Antibody Fv variants against a bacterial cold-shock protein

The target is a bacterial cold-shock protein: MATGTVKWFNASKGFGFIASQDFPKDVFVHITAVKNAGLETLEEGQMVEFDAEPDRKDPSRTSAQNLKAI

The starting Fv, numbered sequentially along each chain: VH: EVQLVQSGAEVKKPGASVKVSCKASGYILTKHFMHWVRQAPGQGLEWIGYINPRNGLATYRRKFQGRVTMTADTSTSTVYMELSSLRSEDTAVYYCARRLSQSSSDLFAYWGQGTLVTVSS VL: DVQVTQSPSSLSASVGDRVTITCRSSQSLTSYYGMDLLSWYLHKPGKAPQLLIYEASTRASGVPDRFSGSGSGTDFTLTISSLQPEDFATYYCQQSLDTPLTFGQGTKVEIK

Binding is judged from the interfaces of predicted structures, so both structures and outcomes are computed rather than measured.

The first variant, heavy-chain H32R, performs about the same as the start in silico. The CDR-H1 histidine rests against target E44 and hydrogen-bonds to it, while arginine forms a salt bridge with the same glutamate. One polar contact seems to stand in for the other, and the start remains the running best.

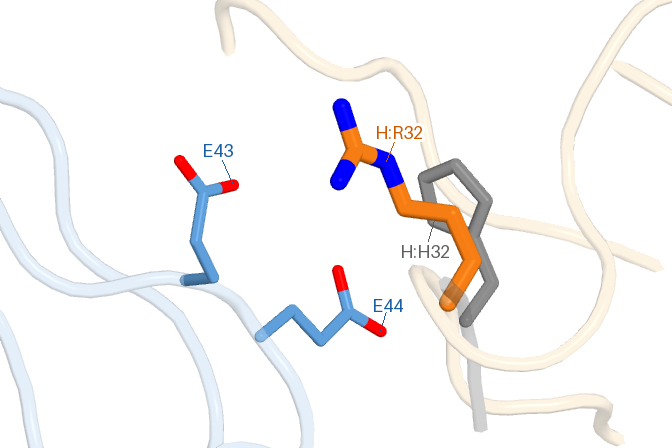
Heavy-chain H32R, with the old side chain in gray, the new one in orange and target E43 and E44 in blue. In every panel, a dashed line is a polar contact in that particular model; a bond that most other predictions lack is treated as absent in the text.

With heavy-chain R99Y, the modelled interface deteriorates. This CDR-H3 arginine lies against target W8 and pairs its charge with target E44. Tyrosine cannot supply that charge, but the variant has no reliably predicted binding pose, so its contacts are unknown.

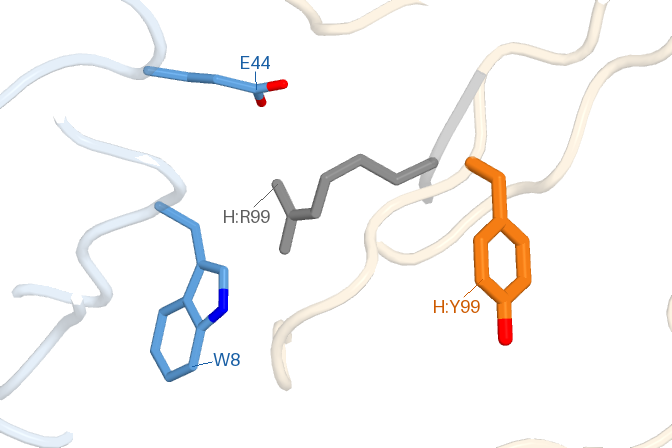
Heavy-chain R99Y, laid onto the earlier design's pose, with target W8 and E44.

Heavy-chain H32K makes little predicted difference and is not kept. Like arginine, lysine stays against target E44 and swaps the histidine's hydrogen bond for a salt bridge. That glutamate already pairs with heavy-chain R99, which may leave little to gain from another positive charge.

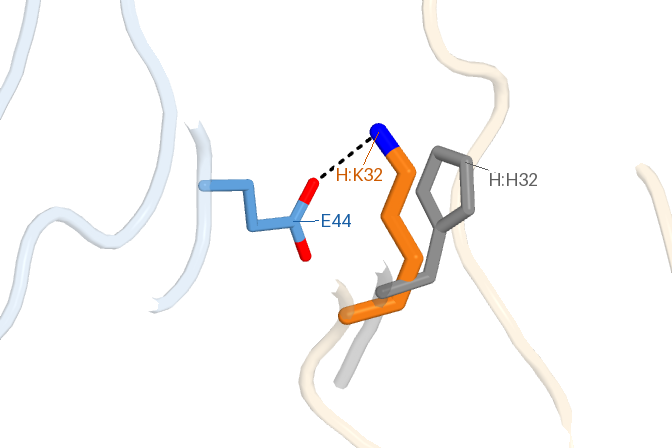
Heavy-chain H32K beside target E44.

Heavy-chain F33L outperforms the start by a wide margin in silico and becomes the running best. The CDR-H1 phenylalanine touches target T5, K7 and E44, whereas leucine retains only the packing and backbone hydrogen bond with E44. Elsewhere, light-chain Y32 gains target F15 and F17, light-chain Y33 leaves target F28, heavy-chain N55 loses its hydrogen bond to target T5, and heavy-chain D106 nears the like-charged target D26. Such scattered changes suggest that the smaller side chain lets the whole Fv settle into a better fit.

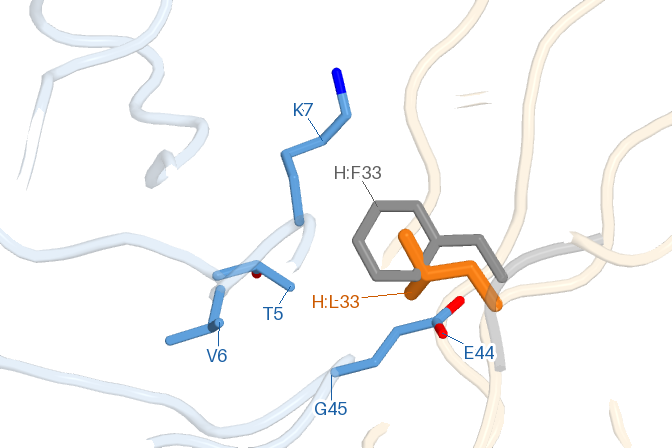
Heavy-chain F33L among target T5, V6, K7, E44 and G45.

The modelled interface improves with heavy-chain D106E, which is carried forward. Both acids at this CDR-H3 position form a salt bridge with target K7, and both sit near target D26. Glutamate also packs against the lysine, so its extra methylene probably gives a snugger contact, even with the potential repulsion still there.

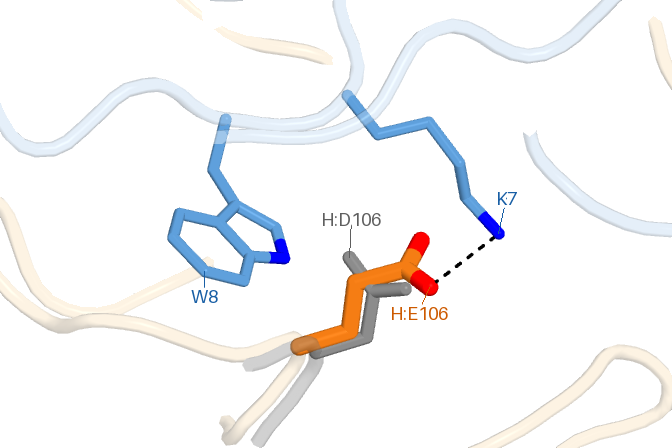
Heavy-chain D106E with target K7 and W8.

On this background, heavy-chain R99Y is predicted to be severely damaging. The arginine now packs against both target W8 and E44 while maintaining its salt bridge to E44. Again the tyrosine variant cannot be placed with confidence, so the lost charge pairing is only a likely explanation.

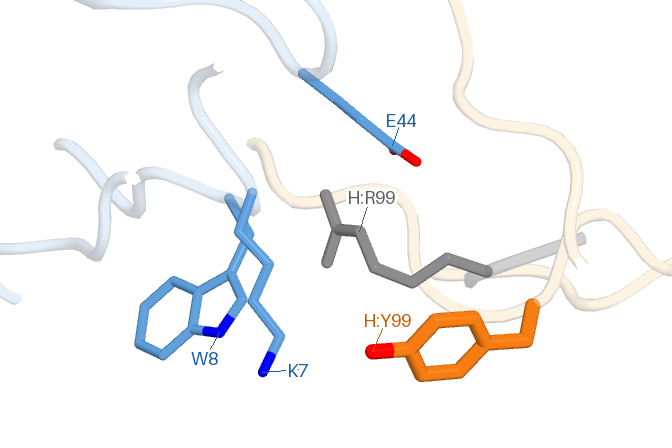
Heavy-chain R99Y with target K7, W8 and E44.

Heavy-chain H32R, applied to the running best, comes out level in silico and is left behind. A salt bridge again replaces the hydrogen bond to target E44. Light-chain E55 gains a salt bridge with target K13 while heavy-chain R99 loses its packing against target E44, changes that may offset each other.

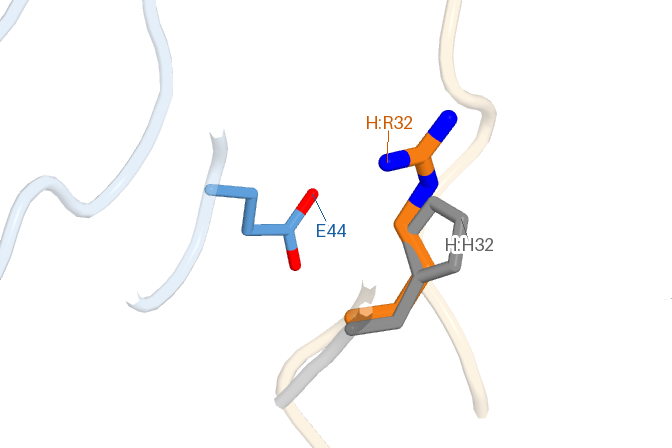
Heavy-chain H32R next to target E44.

Heavy-chain R54T underperforms in silico. From CDR-H2, the arginine reaches target E43 for a salt bridge and lies along target G45 and Q46. Threonine, short and neutral, makes no consistent contact with the target. A salt bridge gained between light-chain E55 and target K13 apparently does not cover the loss.

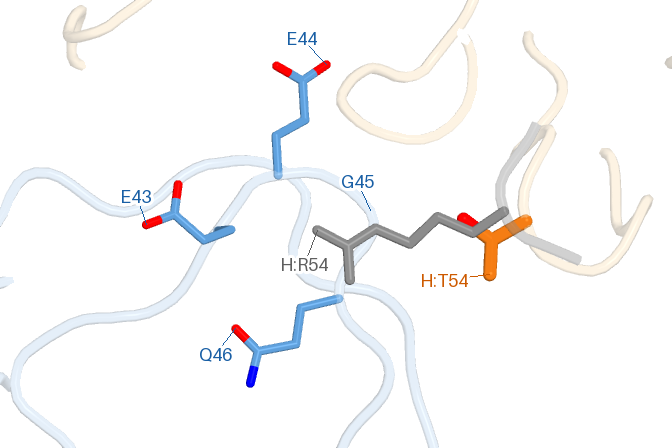
Heavy-chain R54T with target E43, E44, G45 and Q46.

Light-chain Y32E is predicted to be damaging. This CDR-L1 tyrosine nestles against target F15, F17, F28, D55 and K57, hydrogen-bonding to D55. Glutamate keeps target F28 and K57, adding a backbone hydrogen bond to K57 and a salt bridge with target R61, and light-chain Y33 regains target F28. However, the edit gives up target F15 and F17 and puts a negative charge beside target D55. A ring seems the better match for this aromatic patch.

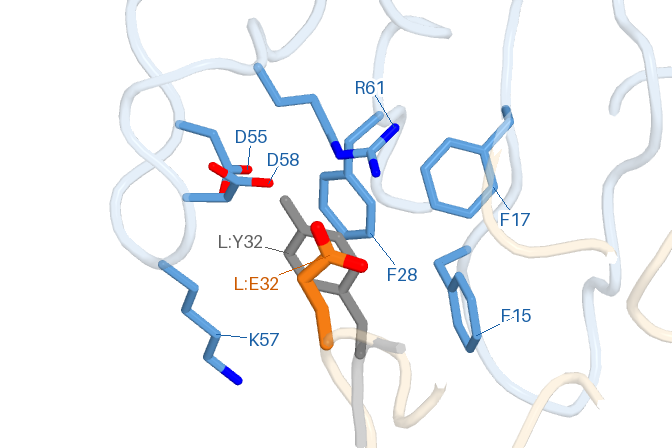
Light-chain Y32E among target F15, F17, F28, D55, K57 and R61.

With heavy-chain S104D, the modelled interface deteriorates sharply. The CDR-H3 serine touches target W8 and hydrogen-bonds to target N10. Aspartate keeps these contacts and adds packing and a salt bridge with target K13, so the local contacts do not explain the result. Partly burying a charge may be costly. Light-chain Y32 also loses target F15 and F17, although light-chain Y33 picks up target F28.

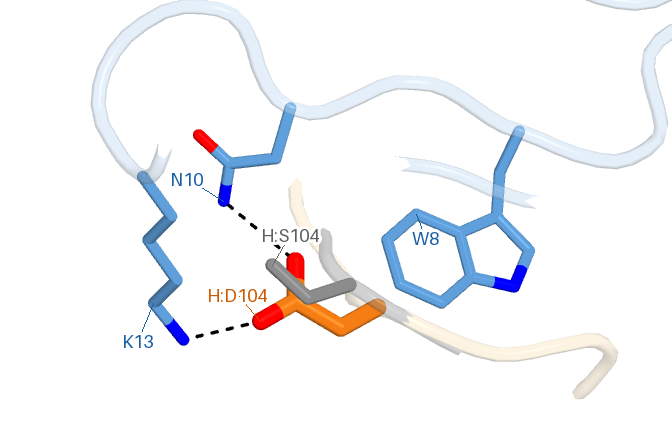
Heavy-chain S104D with target W8, N10 and K13.

Heavy-chain L33N underperforms badly in silico. Leucine fits against target E44 and G45, with a backbone hydrogen bond to E44, while the asparagine variant yields no dependable pose. Asparagine is close to leucine in size but polar. Taken with the phenylalanine result, this suggests that the position needs both moderate size and hydrophobic character.

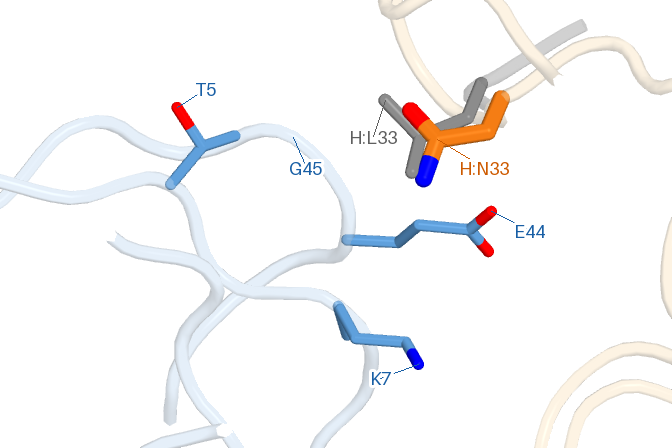
Heavy-chain L33N with target T5, K7, E44 and G45.

The predicted damage from light-chain D98W is large. In the running best, this CDR-L3 aspartate forms salt bridges with target K25 and R61. Tryptophan still touches K25 but cannot pair with either charge, a loss that probably outweighs the new contact between light-chain Y33 and target H30.

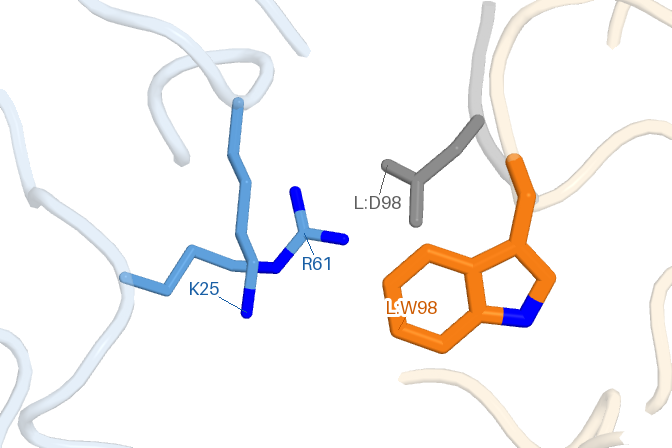
Light-chain D98W beside target K25 and R61.

Heavy-chain S103R is predicted to be tolerated, with no gain to carry forward. The CDR-H3 serine only grazes target W8 and N10, whereas arginine makes a backbone hydrogen bond to N10 and a hydrogen bond to target S12. Its neighbours shift too: heavy-chain Q102 engages target E44, heavy-chain S105 meets target W8, and heavy-chain S104 lets go of target W8 and N10. The loop seems to exchange one arrangement for an equivalent one.

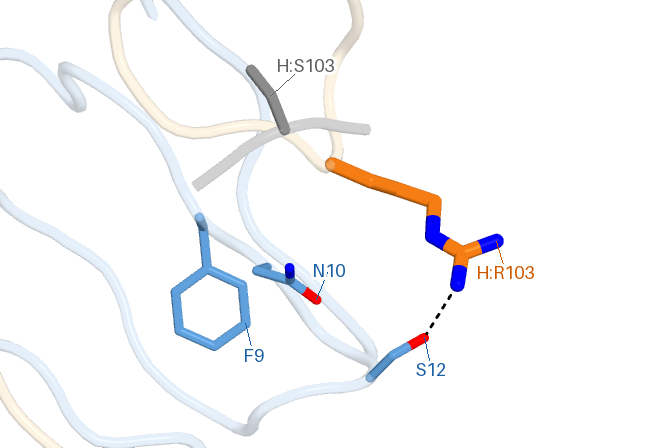
Heavy-chain S103R, with the old binder laid onto the new pose, near target F9, N10 and S12.

Light-chain S31K is predicted to be advantageous and joins the running best. The CDR-L1 serine makes only glancing contact with target F15 and F17, while lysine reaches target D58 for a salt bridge. Meanwhile, heavy-chain Q102 engages target E43 and the E44 backbone, heavy-chain S103 makes a backbone hydrogen bond to target N10, and heavy-chain S104 releases target W8 and N10. A similar loop shift brings no benefit in the previous variant, so the salt bridge is the likelier cause.

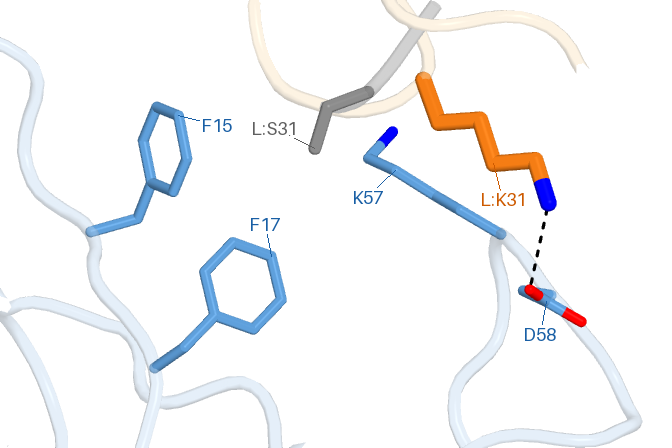
Light-chain S31K with target F15, F17, K57 and D58.

Adding heavy-chain H32K leaves the modelled interface about as good as before, and the running best stands. Lysine again trades the hydrogen bond with target E44 for a salt bridge. Heavy-chain Q102 moves its hydrogen bond from the backbone of target E44 to that of target L42, and heavy-chain R54 loses target Q46, with no evident net effect.

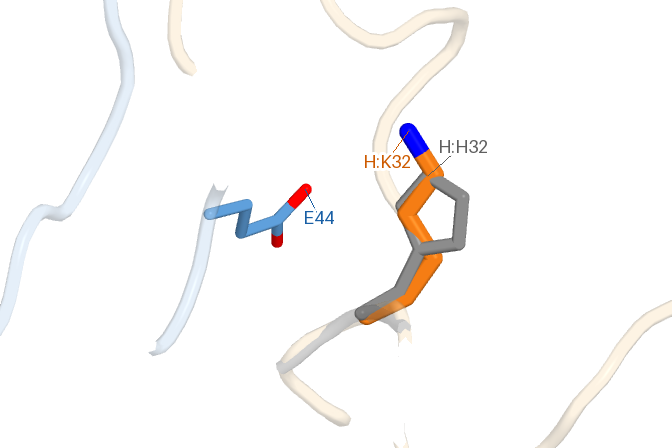
Heavy-chain H32K alongside target E44.

Light-chain M35G greatly underperforms the running best in silico. The CDR-L1 methionine spans target W8, K13 and F15, and glycine has no side chain to fill that space. It may loosen the loop as well. Heavy-chain Q102 and S103 also lose their recently gained contacts, and new ones from heavy-chain S104 to target W8 and light-chain E55 to target K13 do not appear to compensate.

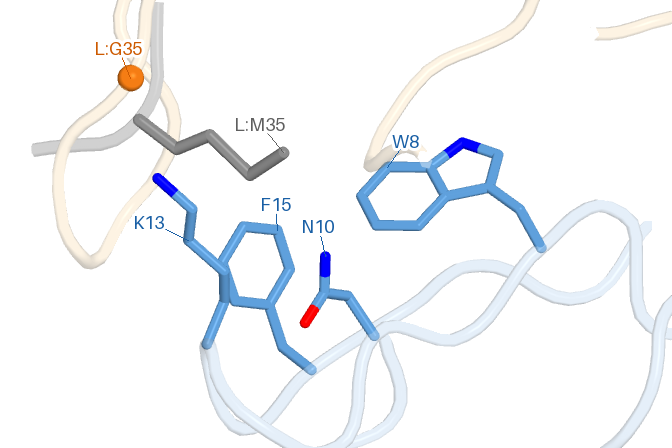
Light-chain M35G among target W8, N10, K13 and F15.

Heavy-chain L57T is neutral in silico and is not adopted. The CDR-H2 leucine just brushes target M47, and threonine has no lasting target contact, so there is probably little to lose at this edge of the interface.

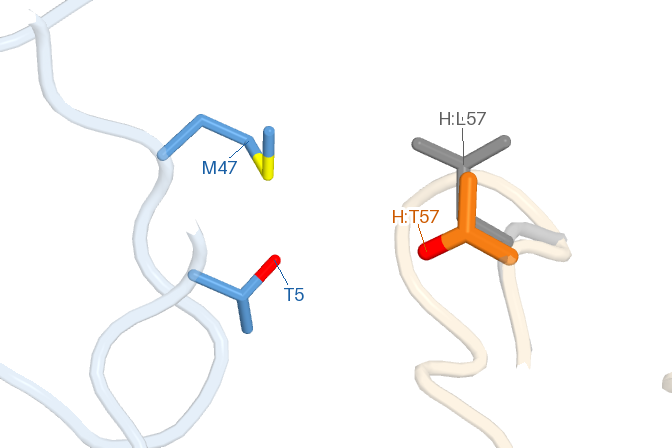
Heavy-chain L57T near target T5 and M47.

The overall best carries heavy-chain F33L/D106E and light-chain S31K. It far outperforms the start in silico, and its interface is confidently predicted.

Its sequence: VH: EVQLVQSGAEVKKPGASVKVSCKASGYILTKHLMHWVRQAPGQGLEWIGYINPRNGLATYRRKFQGRVTMTADTSTSTVYMELSSLRSEDTAVYYCARRLSQSSSELFAYWGQGTLVTVSS VL: DVQVTQSPSSLSASVGDRVTITCRSSQSLTKYYGMDLLSWYLHKPGKAPQLLIYEASTRASGVPDRFSGSGSGTDFTLTISSLQPEDFATYYCQQSLDTPLTFGQGTKVEIK

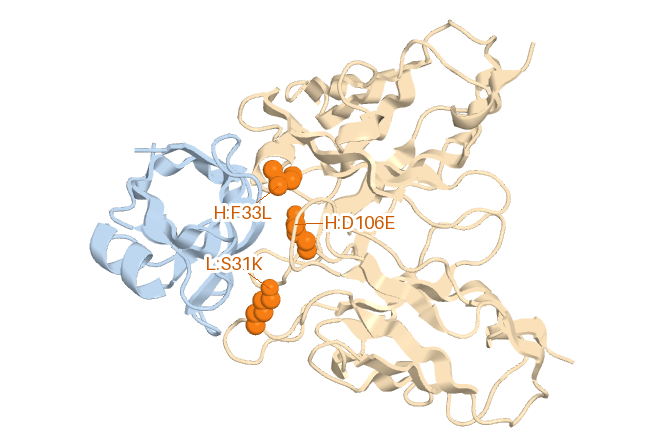
The whole final complex, with the target in pale blue, the binder in pale orange and the side chains that differ from the start as orange spheres.

The predictions favor a binder that covers this target's aromatic surface and complements the charges around it. That means a ring at light-chain Y32 against target F15, F17 and F28, and a long hydrophobic side chain at light-chain M35 against target W8 and F15. Beside target E44, the medium-sized, nonpolar heavy-chain L33 does much better than phenylalanine or asparagine.

Long basic side chains are favored at heavy-chain R54, heavy-chain R99 and light-chain K31, facing target E43, E44 and D58 respectively. Acids suit light-chain D98, by target R61, and heavy-chain E106, where glutamate is preferred to aspartate against target K7.

Heavy-chain positions 32, 57 and 103 accept the substitutions tried without predicted benefit. The edits to avoid are those that remove the favored charge pairs, strip packing from the aromatic surface, or put an acid at light-chain position 32 or heavy-chain position 104, where the modelled interface deteriorates despite a new salt bridge.